Point mutations in a minibinder designed against a class II aldolase/adducin family protein

The target was a class II aldolase/adducin family protein from Pseudomonadota, possibly a single domain of it. The site comprised a largely nonpolar helix face, bordered by charged side chains, and the neighbouring strands and loops.

Target sequence: TALSVVTAPENTVRQRVSAEEWEVRVKLAAASRLAALFRWTDHIYTHFSARVPGPDEHFLINAFGLLFDEITASNLVKVDVDGTIIDDPLGLGINQAGYVIHSAIHRARHDLKAVLH

Starting sequence of the 93-residue helical binder: HASRLSSFALSAIAYILFSAFSDDRASELFSEILDRAKKRDESAEKIERLFVKFLEEAAKTSGSSEFFRRLRDNKDFIRRMIKVLRNPEDLYR

Predicted complex (target, then binder):
């Protein structure tokens, strides 16, 4: 819960998010690192987003300026469907123009858990 | 080592990664791979077998069985993918 996260001196992202969200963060970071192995960031794919489990329409996406091989479970940015920042641990923001197609897909397909563009 | 992939091959690999989130069985296998990959003494052979199973599950919905079979049988590909995942201090930061 949020209270257990706040009790840590360093207030790490792992301590303030649900276990379910943390697992998605780890999977998204891992998938981003695998995508980097093929140099996809030099060609077509520049953004990877995943739906946060739970009742809110929140999504995780790579932070602006980080390469896919720099993504960690903690440095992902949490946004709502419109791209409004909910939690941005490094304060880097997102590429709003890059998120547009992710937003459209997430609005249209609530059953899709991830978008890679 | 970098290699140039065809547009089709890039799409198939993107589908594999997408399956880690969307297909229930593939997602479970990917999570198990990650859980085992962070253990320093876990057998590389065990993780490799799990990754092969993950590719097989991802392939069931793609219809591109020949391409996925080639990836499944490519030991260098499997080993490179797992090497990326066996970095728990980096991913879990």
């Amino acid at each position: 819960t949020a209270l257990s996260v706040v009790t840590a001196p360093e207030n790490t992202v792992r301590q303030r998010v649900s276990a379910e969200e943390w697992e998605v963060r780890v999977k998204l970071a891992a998938a981003s690192r695998l995508a980097a192995l093929f140099r996809w960031t030099d060609h077509i794919y520049t953004h990877f987003s995943a739906r946060v489990p739970g009742p809110d329409e929140h999504f995780l996406i790579n932070a602006f300026g980080l390469l896919f091989d720099e993504i960690t479970a903690s440095n992902l940015v949490k946004v709502d469907v419109d791209g409004t920042i909910i939690d941005d641990p490094l304060g880097l923001g997102i590429n709003q123009a890059g998120y547009v197609i992710h937003s459209a897909i997430h609005r249209a397909r609530h059953d899709l858990k991830a978008v890679l563009h | 080592h970098a290699s140039r992939l065809s547009s089709f091959a890039l799409s198939a690999i993107a589908y594999i990664l997408f399956s880690a989130f969307s297909d229930d069985r593939a997602s479970e296998l990917f999570s198990e791979i990650l859980d085992r990959a962070k253990k320093r003494d876990e057998s590389a052979e065990k993780i490799e077998r799990l990754f092969v199973k993950f590719l097989e599950e991802a392939a069931k919905t793609s219809g591109s069985s020949e391409f996925f079979r080639r990836l499944r049988d490519n030991k260098d590909f499997i080993r490179r993918m797992i090497k990326v995942l066996r970095n728990p201090e980096d991913l879990y930061r």

All structures and changes in binding were predicted by computation, and none was checked experimentally. Each variant carried one mutation made on the current lead, meaning the best design up to that point, and was compared with it.

The predicted outcome for leucine in place of binder Val84 was a large loss in binding. From the binder's fifth helix, valine had rested against target Arg33, Leu34 and Leu37, whereas leucine reached only Arg33. Nearby, binder Met81 lost target Phe38 and binder Leu85 lost target Leu34, suggesting that the longer side chain disturbed a closely fitted patch.

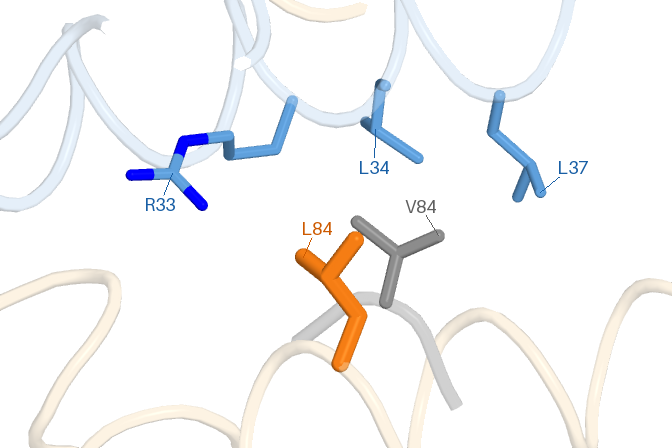
Leucine (orange) in place of binder Val84 (gray), with target Arg33, Leu34 and Leu37 in blue. Throughout, dashed lines are the polar contacts of just the one model drawn; only those that persist from model to model count as bonds in the text.

Alanine in place of binder Leu10, set against the current lead, gave equivalent predicted binding and was not kept. Both side chains touched target Trp40 from the first helix, so the extra bulk of leucine seemed to add little.

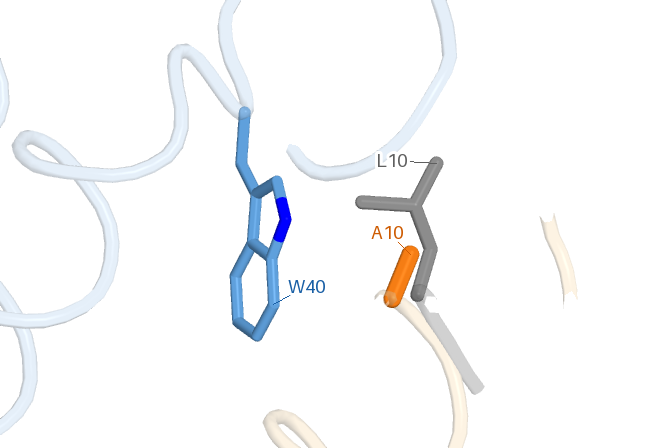
Alanine in place of binder Leu10, beside target Trp40.

Computationally, the binder carrying tryptophan in place of Phe30 bound far less favorably than the current lead. The phenyl ring, on the second helix, had covered target Lys27, Ala30 and Leu34. The variant could not be placed reliably on the target, perhaps because the larger indole did not fit between the helices.

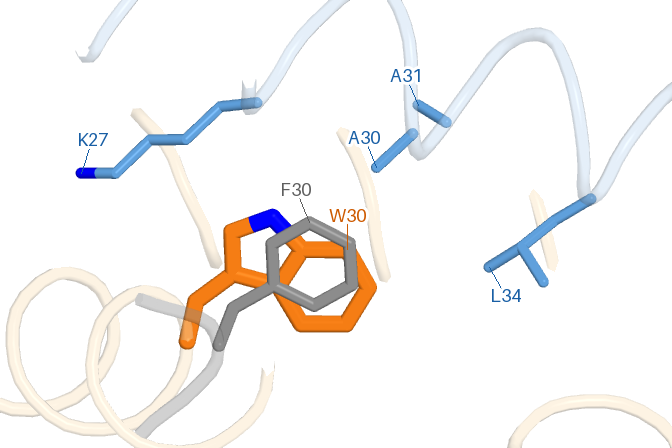
Tryptophan in place of binder Phe30, with target Lys27, Ala30, Ala31 and Leu34.

With valine in place of binder Leu34, modelled binding appeared diminished. This second-helix leucine had spanned target Lys27 and Ala30, and valine kept only Ala30. The shorter side chain probably could not reach the nonpolar stem of the lysine.

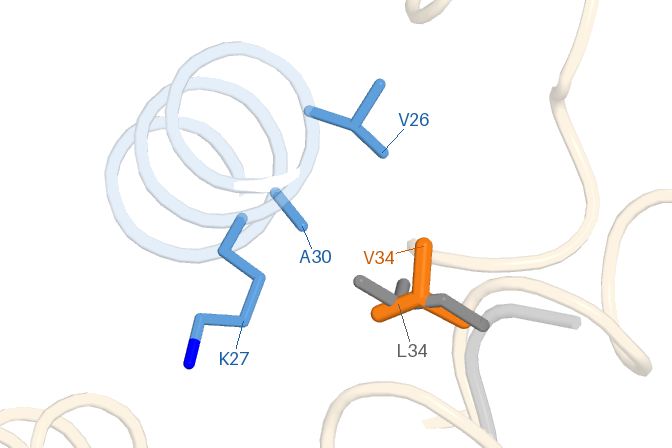
Valine in place of binder Leu34, with target Val26, Lys27 and Ala30.

The affinity predicted with lysine in place of binder Leu91 roughly equalled that of the current lead, which was retained. Leucine, in the sixth helix, had contacted target Ala29 and Ala30 and shared a backbone hydrogen bond with target Ala73. Lysine merely grazed target Thr72. New interactions elsewhere, including a salt bridge from binder Asp23 to target Lys113, may have compensated.

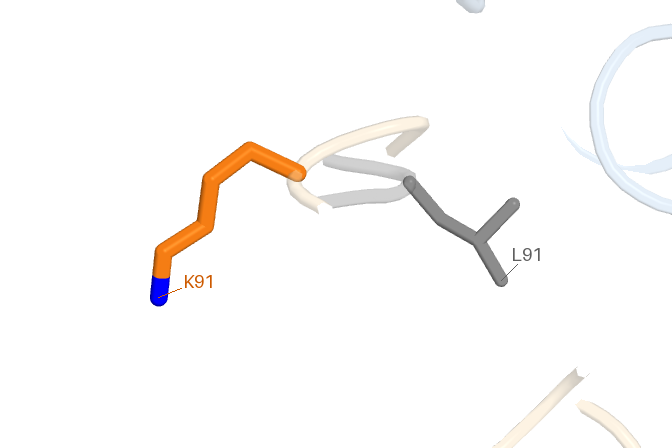
Lysine in place of binder Leu91, with the previous binder superposed on the new pose.

For valine in place of binder Tyr92, the computed outcome was a loss. The sixth-helix tyrosine had lain against target Val26, while valine instead met target Trp22 and formed a backbone hydrogen bond with target Asn11. These contacts, and others gained elsewhere, apparently did not make up for the broad aromatic ring.

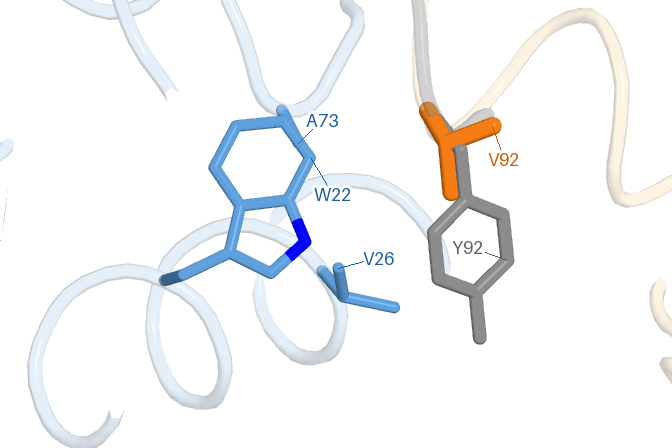
Valine in place of binder Tyr92, with target Trp22, Val26 and Ala73.

Alanine in place of binder Leu34 gave far weaker predicted binding than the current lead. No dependable bound arrangement emerged. A lone methyl group presumably left bare much of the surface that leucine had covered on target Lys27 and Ala30, extending the trend seen with valine.

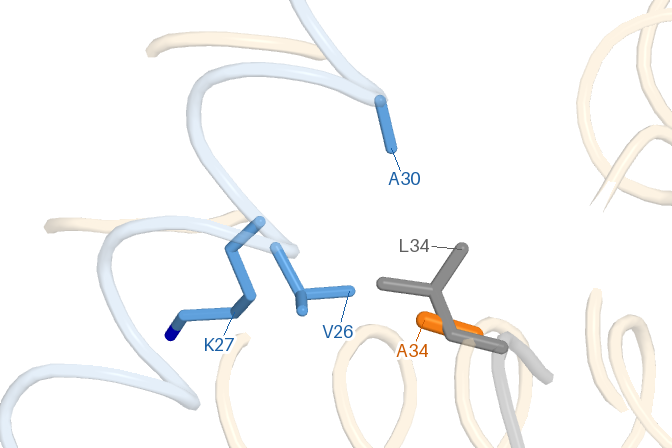
Alanine in place of binder Leu34, with target Val26, Lys27 and Ala30.

In the calculations, the binder with histidine in place of Leu34 bound much less favorably than the current lead. Its position on the target was uncertain. Histidine is close to leucine in size but flat and polar, so bulk alone seemed insufficient beside target Lys27 and Ala30.

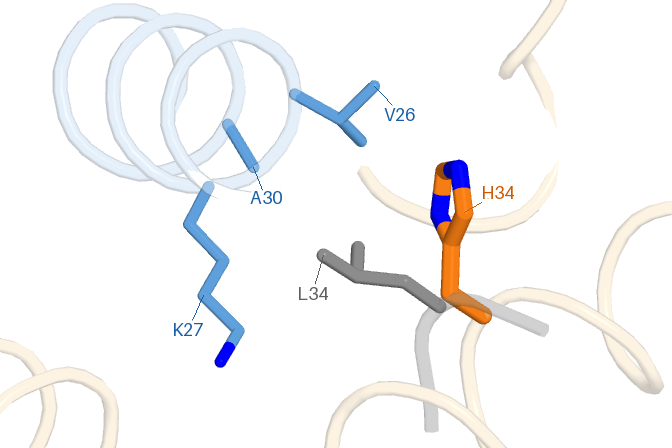
Histidine in place of binder Leu34, with target Val26, Lys27 and Ala30.

With proline in place of binder Leu91, predicted binding was reduced. Proline preserved the backbone hydrogen bond to target Ala73 but exchanged target Ala29 and Ala30 for Arg33. Since lysine had given up the same alanines without penalty, the cost more likely came from proline's rigid ring constraining the last helix.

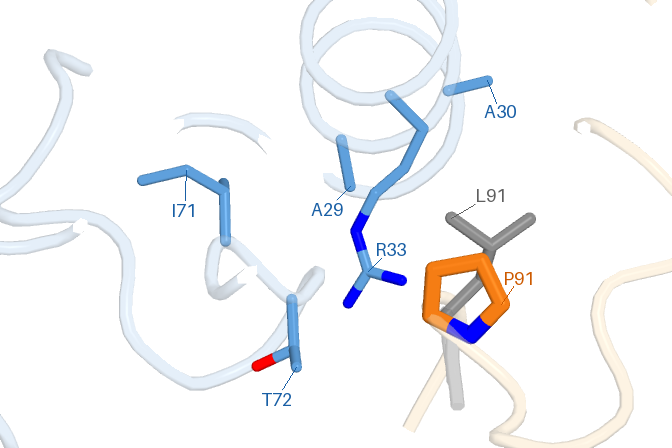
Proline in place of binder Leu91, with target Ala29, Ala30, Arg33, Ile71 and Thr72.

The computed affinity with methionine in place of binder Arg80 was about level with that of the current lead, and the mutation was not kept. Either residue leaned on target Leu37 from the fifth helix, which suggested that this contact used arginine's hydrocarbon stem and did not need its charge.

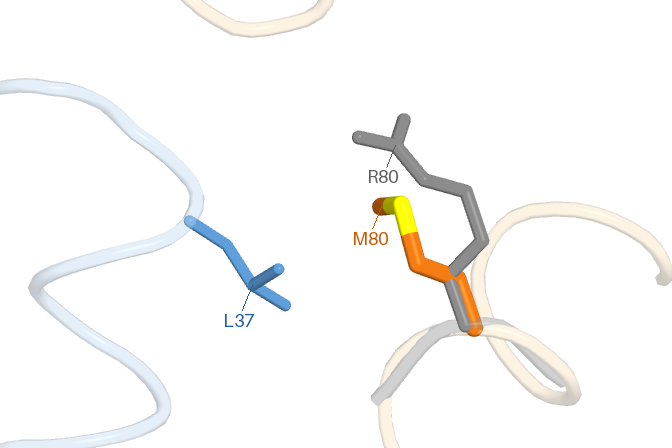
Methionine in place of binder Arg80, beside target Leu37.

The predicted outcome for isoleucine in place of binder Leu91 was a gain, and this variant became the current lead. Isoleucine kept target Ala30 and the backbone bond to target Ala73 while trading target Ala29 for Arg33. Binder Ser31 also gained a hydrogen bond to target Glu23. Proline had reached Arg33 too, so the benefit may have lain in doing so while still covering Ala30 and leaving the backbone unstrained.

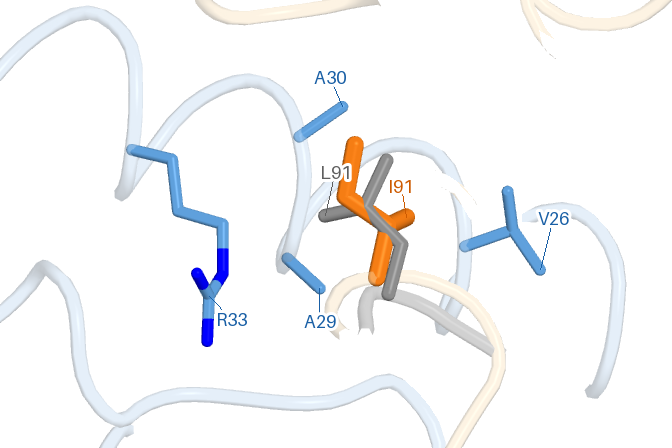
Isoleucine in place of binder Leu91, with target Val26, Ala29, Ala30 and Arg33.

Leucine in place of binder Val84, now alongside Ile91, gave far weaker modelled binding than the current lead. As before, the position lost target Leu34 and Leu37 and retained only Arg33, and binder Met81 parted from target Phe38. The repetition pointed to a local limit on size or shape.

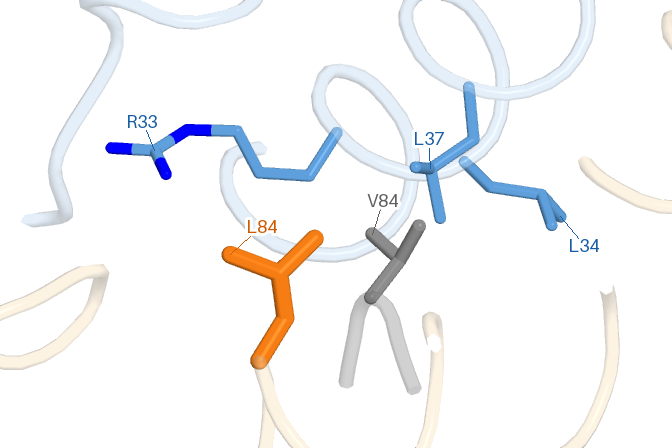
Leucine in place of binder Val84, with target Arg33, Leu34 and Leu37.

Computationally, the binder carrying leucine in place of Phe21 bound less favorably than the current lead. This first-helix ring had sat between the target's helix and strands, among Lys27, Leu28, Phe48, Ala50 and Ala114. Leucine met only target Val24 and Lys27, apparently leaving the strand side of this nonpolar pocket unfilled.

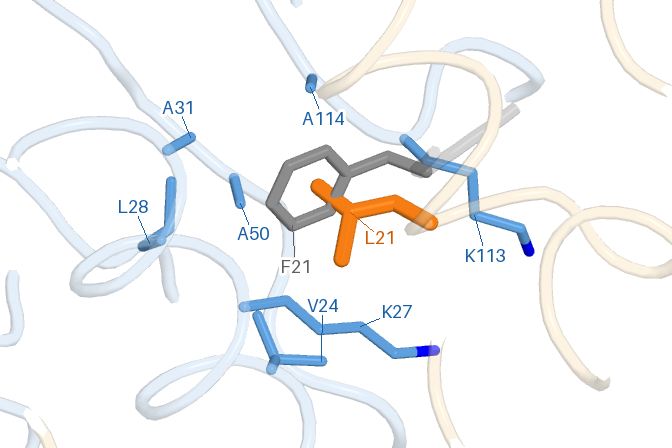
Leucine in place of binder Phe21, with target Val24, Lys27, Leu28, Ala50 and Ala114.

With methionine in place of binder Phe21, computed binding appeared diminished. The flexible chain touched target Val24, Lys27, Leu28 and Ala114 but missed Phe48 and Ala50. It thus recovered more of the pocket than leucine had, yet length seemed no substitute for a flat ring.

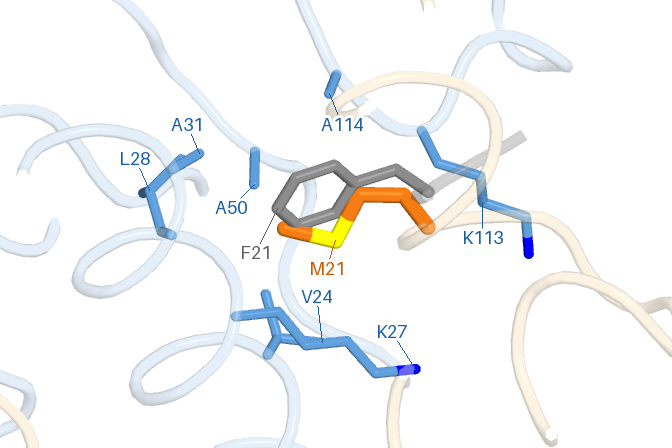
Methionine in place of binder Phe21, with target Val24, Lys27, Leu28, Ala50 and Ala114.

The affinity expected with isoleucine in place of binder Phe21 trailed that of the current lead. Only the contact with target Lys27 survived. All three aliphatic replacements had lost target Phe48 and Ala50, consistent with a pocket that called for phenylalanine's shape as well as its nonpolar character.

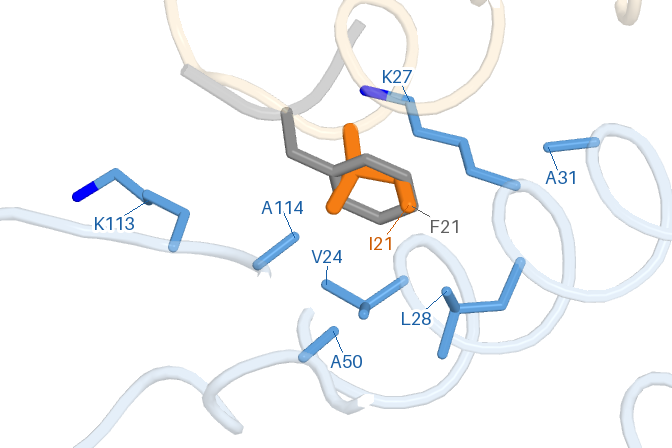
Isoleucine in place of binder Phe21, with target Val24, Lys27, Leu28, Ala50 and Ala114.

For valine in place of binder Phe18, the modelled outcome was a gain, and the mutation joined Ile91 in the current lead. Phenylalanine had touched Leu112 in a target loop, whereas valine lay against Ala114 and Val115 in the adjoining strand. Along the same first helix, binder Ala14 reached target Leu116, and binder Ser22 formed a hydrogen bond to the backbone of target Lys113. The smaller residue may have let the helix settle against the strand, outweighing losses that included the salt bridge between binder Asp90 and target Arg33.

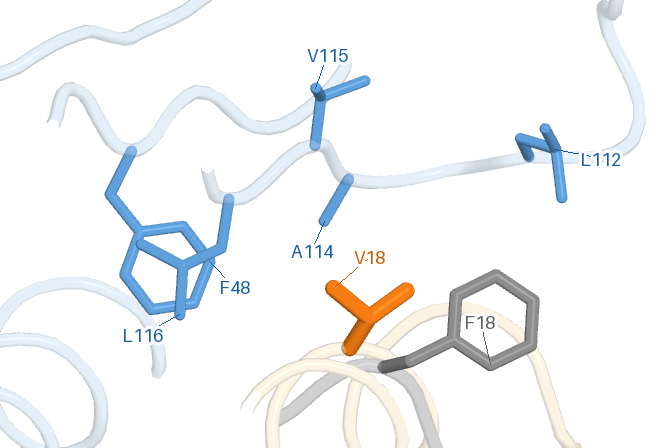
Valine in place of binder Phe18, with target Phe48, Leu112, Ala114, Val115 and Leu116.

Alanine in place of binder Ile13 was about equivalent to the current lead in predicted binding and was not carried forward. Alanine maintained the contact with target Phe38 and added target Trp40, while polar contacts elsewhere were both made and broken. Like position 10, this part of the binder's first helix seemed to tolerate a small side chain.

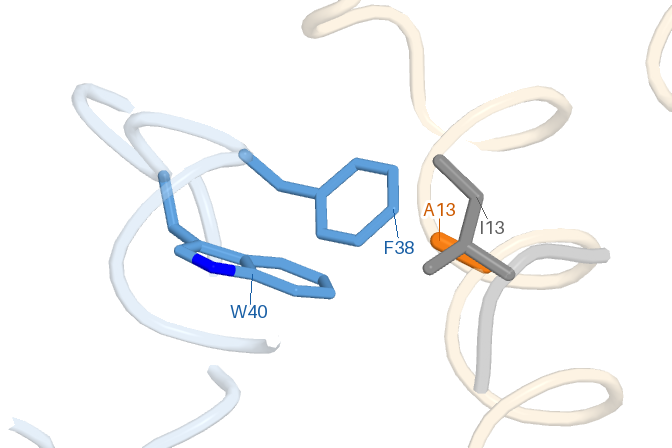
Alanine in place of binder Ile13, with target Phe38 and Trp40.

In the calculations, the binder bearing arginine in place of Leu34 bound far less favorably than the current lead. No trustworthy model of the complex was obtained. Arginine would bring a positive charge near target Lys27 and a polar group toward target Ala30, probably a poor exchange for leucine's nonpolar cover.

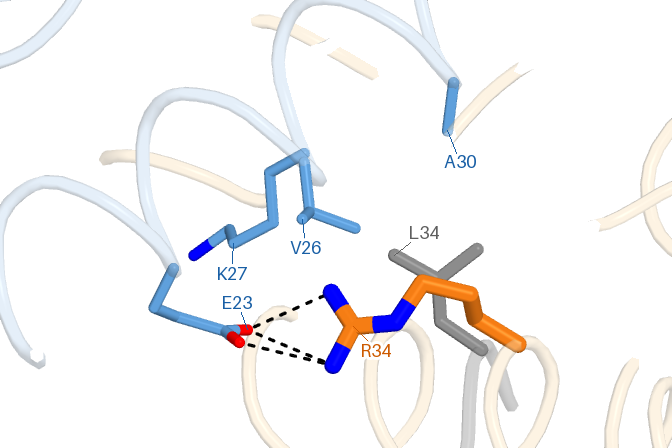
Arginine in place of binder Leu34, with target Glu23, Val26, Lys27 and Ala30.

With glutamate in place of binder Phe30, predicted binding was greatly diminished. The bound geometry was too uncertain for contacts to be assigned. Although target Lys27 offered an opposite charge, burying a carboxylate against target Ala30 and Leu34 was likely costly. Together with the tryptophan result, this suggested a need for both nonpolar character and a close fit.

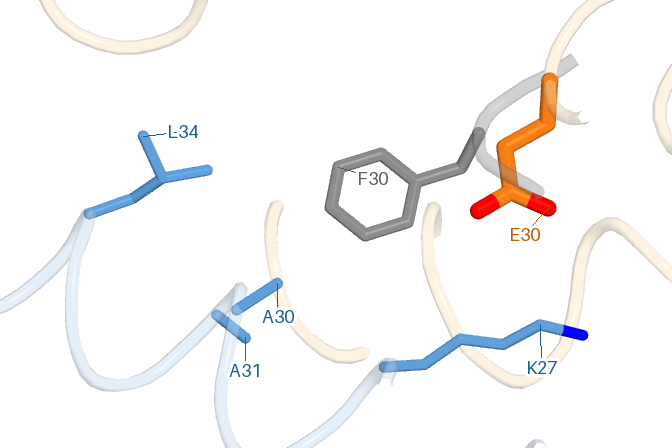
Glutamate in place of binder Phe30, with target Lys27, Ala30, Ala31 and Leu34.

The best design overall carried isoleucine in place of Leu91 and valine in place of Phe18, and was predicted to bind far better than the starting design.

Final sequence: HASRLSSFALSAIAYILVSAFSDDRASELFSEILDRAKKRDESAEKIERLFVKFLEEAAKTSGSSEFFRRLRDNKDFIRRMIKVLRNPEDIYR

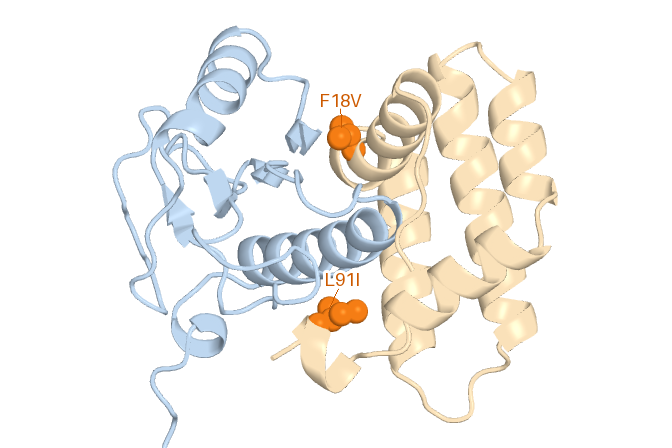
The final complex, with the target pale blue, the binder pale orange and binder Val18 and Ile91 as orange spheres.

Overall, the predictions favored closely fitted nonpolar side chains along the target helix from Lys27 to Phe38 and against the adjacent strands. On the binder, they favored phenylalanine at position 21 to reach target Phe48 and Ala50, phenylalanine at 30 and leucine at 34 to cover target Lys27 and Ala30, a compact valine at 84 against target Leu34 and Leu37, and tyrosine at 92 over target Val26. Beta-branched residues were preferred at two further binder positions: valine at 18 beside target Ala114 and Val115, and isoleucine at 91 beside target Ala30 and Arg33. Binder positions 10, 13 and 80 each tolerated the one replacement tried. The predictions argued against aliphatic substitutes at binder position 21, a larger ring or an acid at 30, shorter, polar or charged residues at 34, leucine at 84, proline at 91 and valine at 92.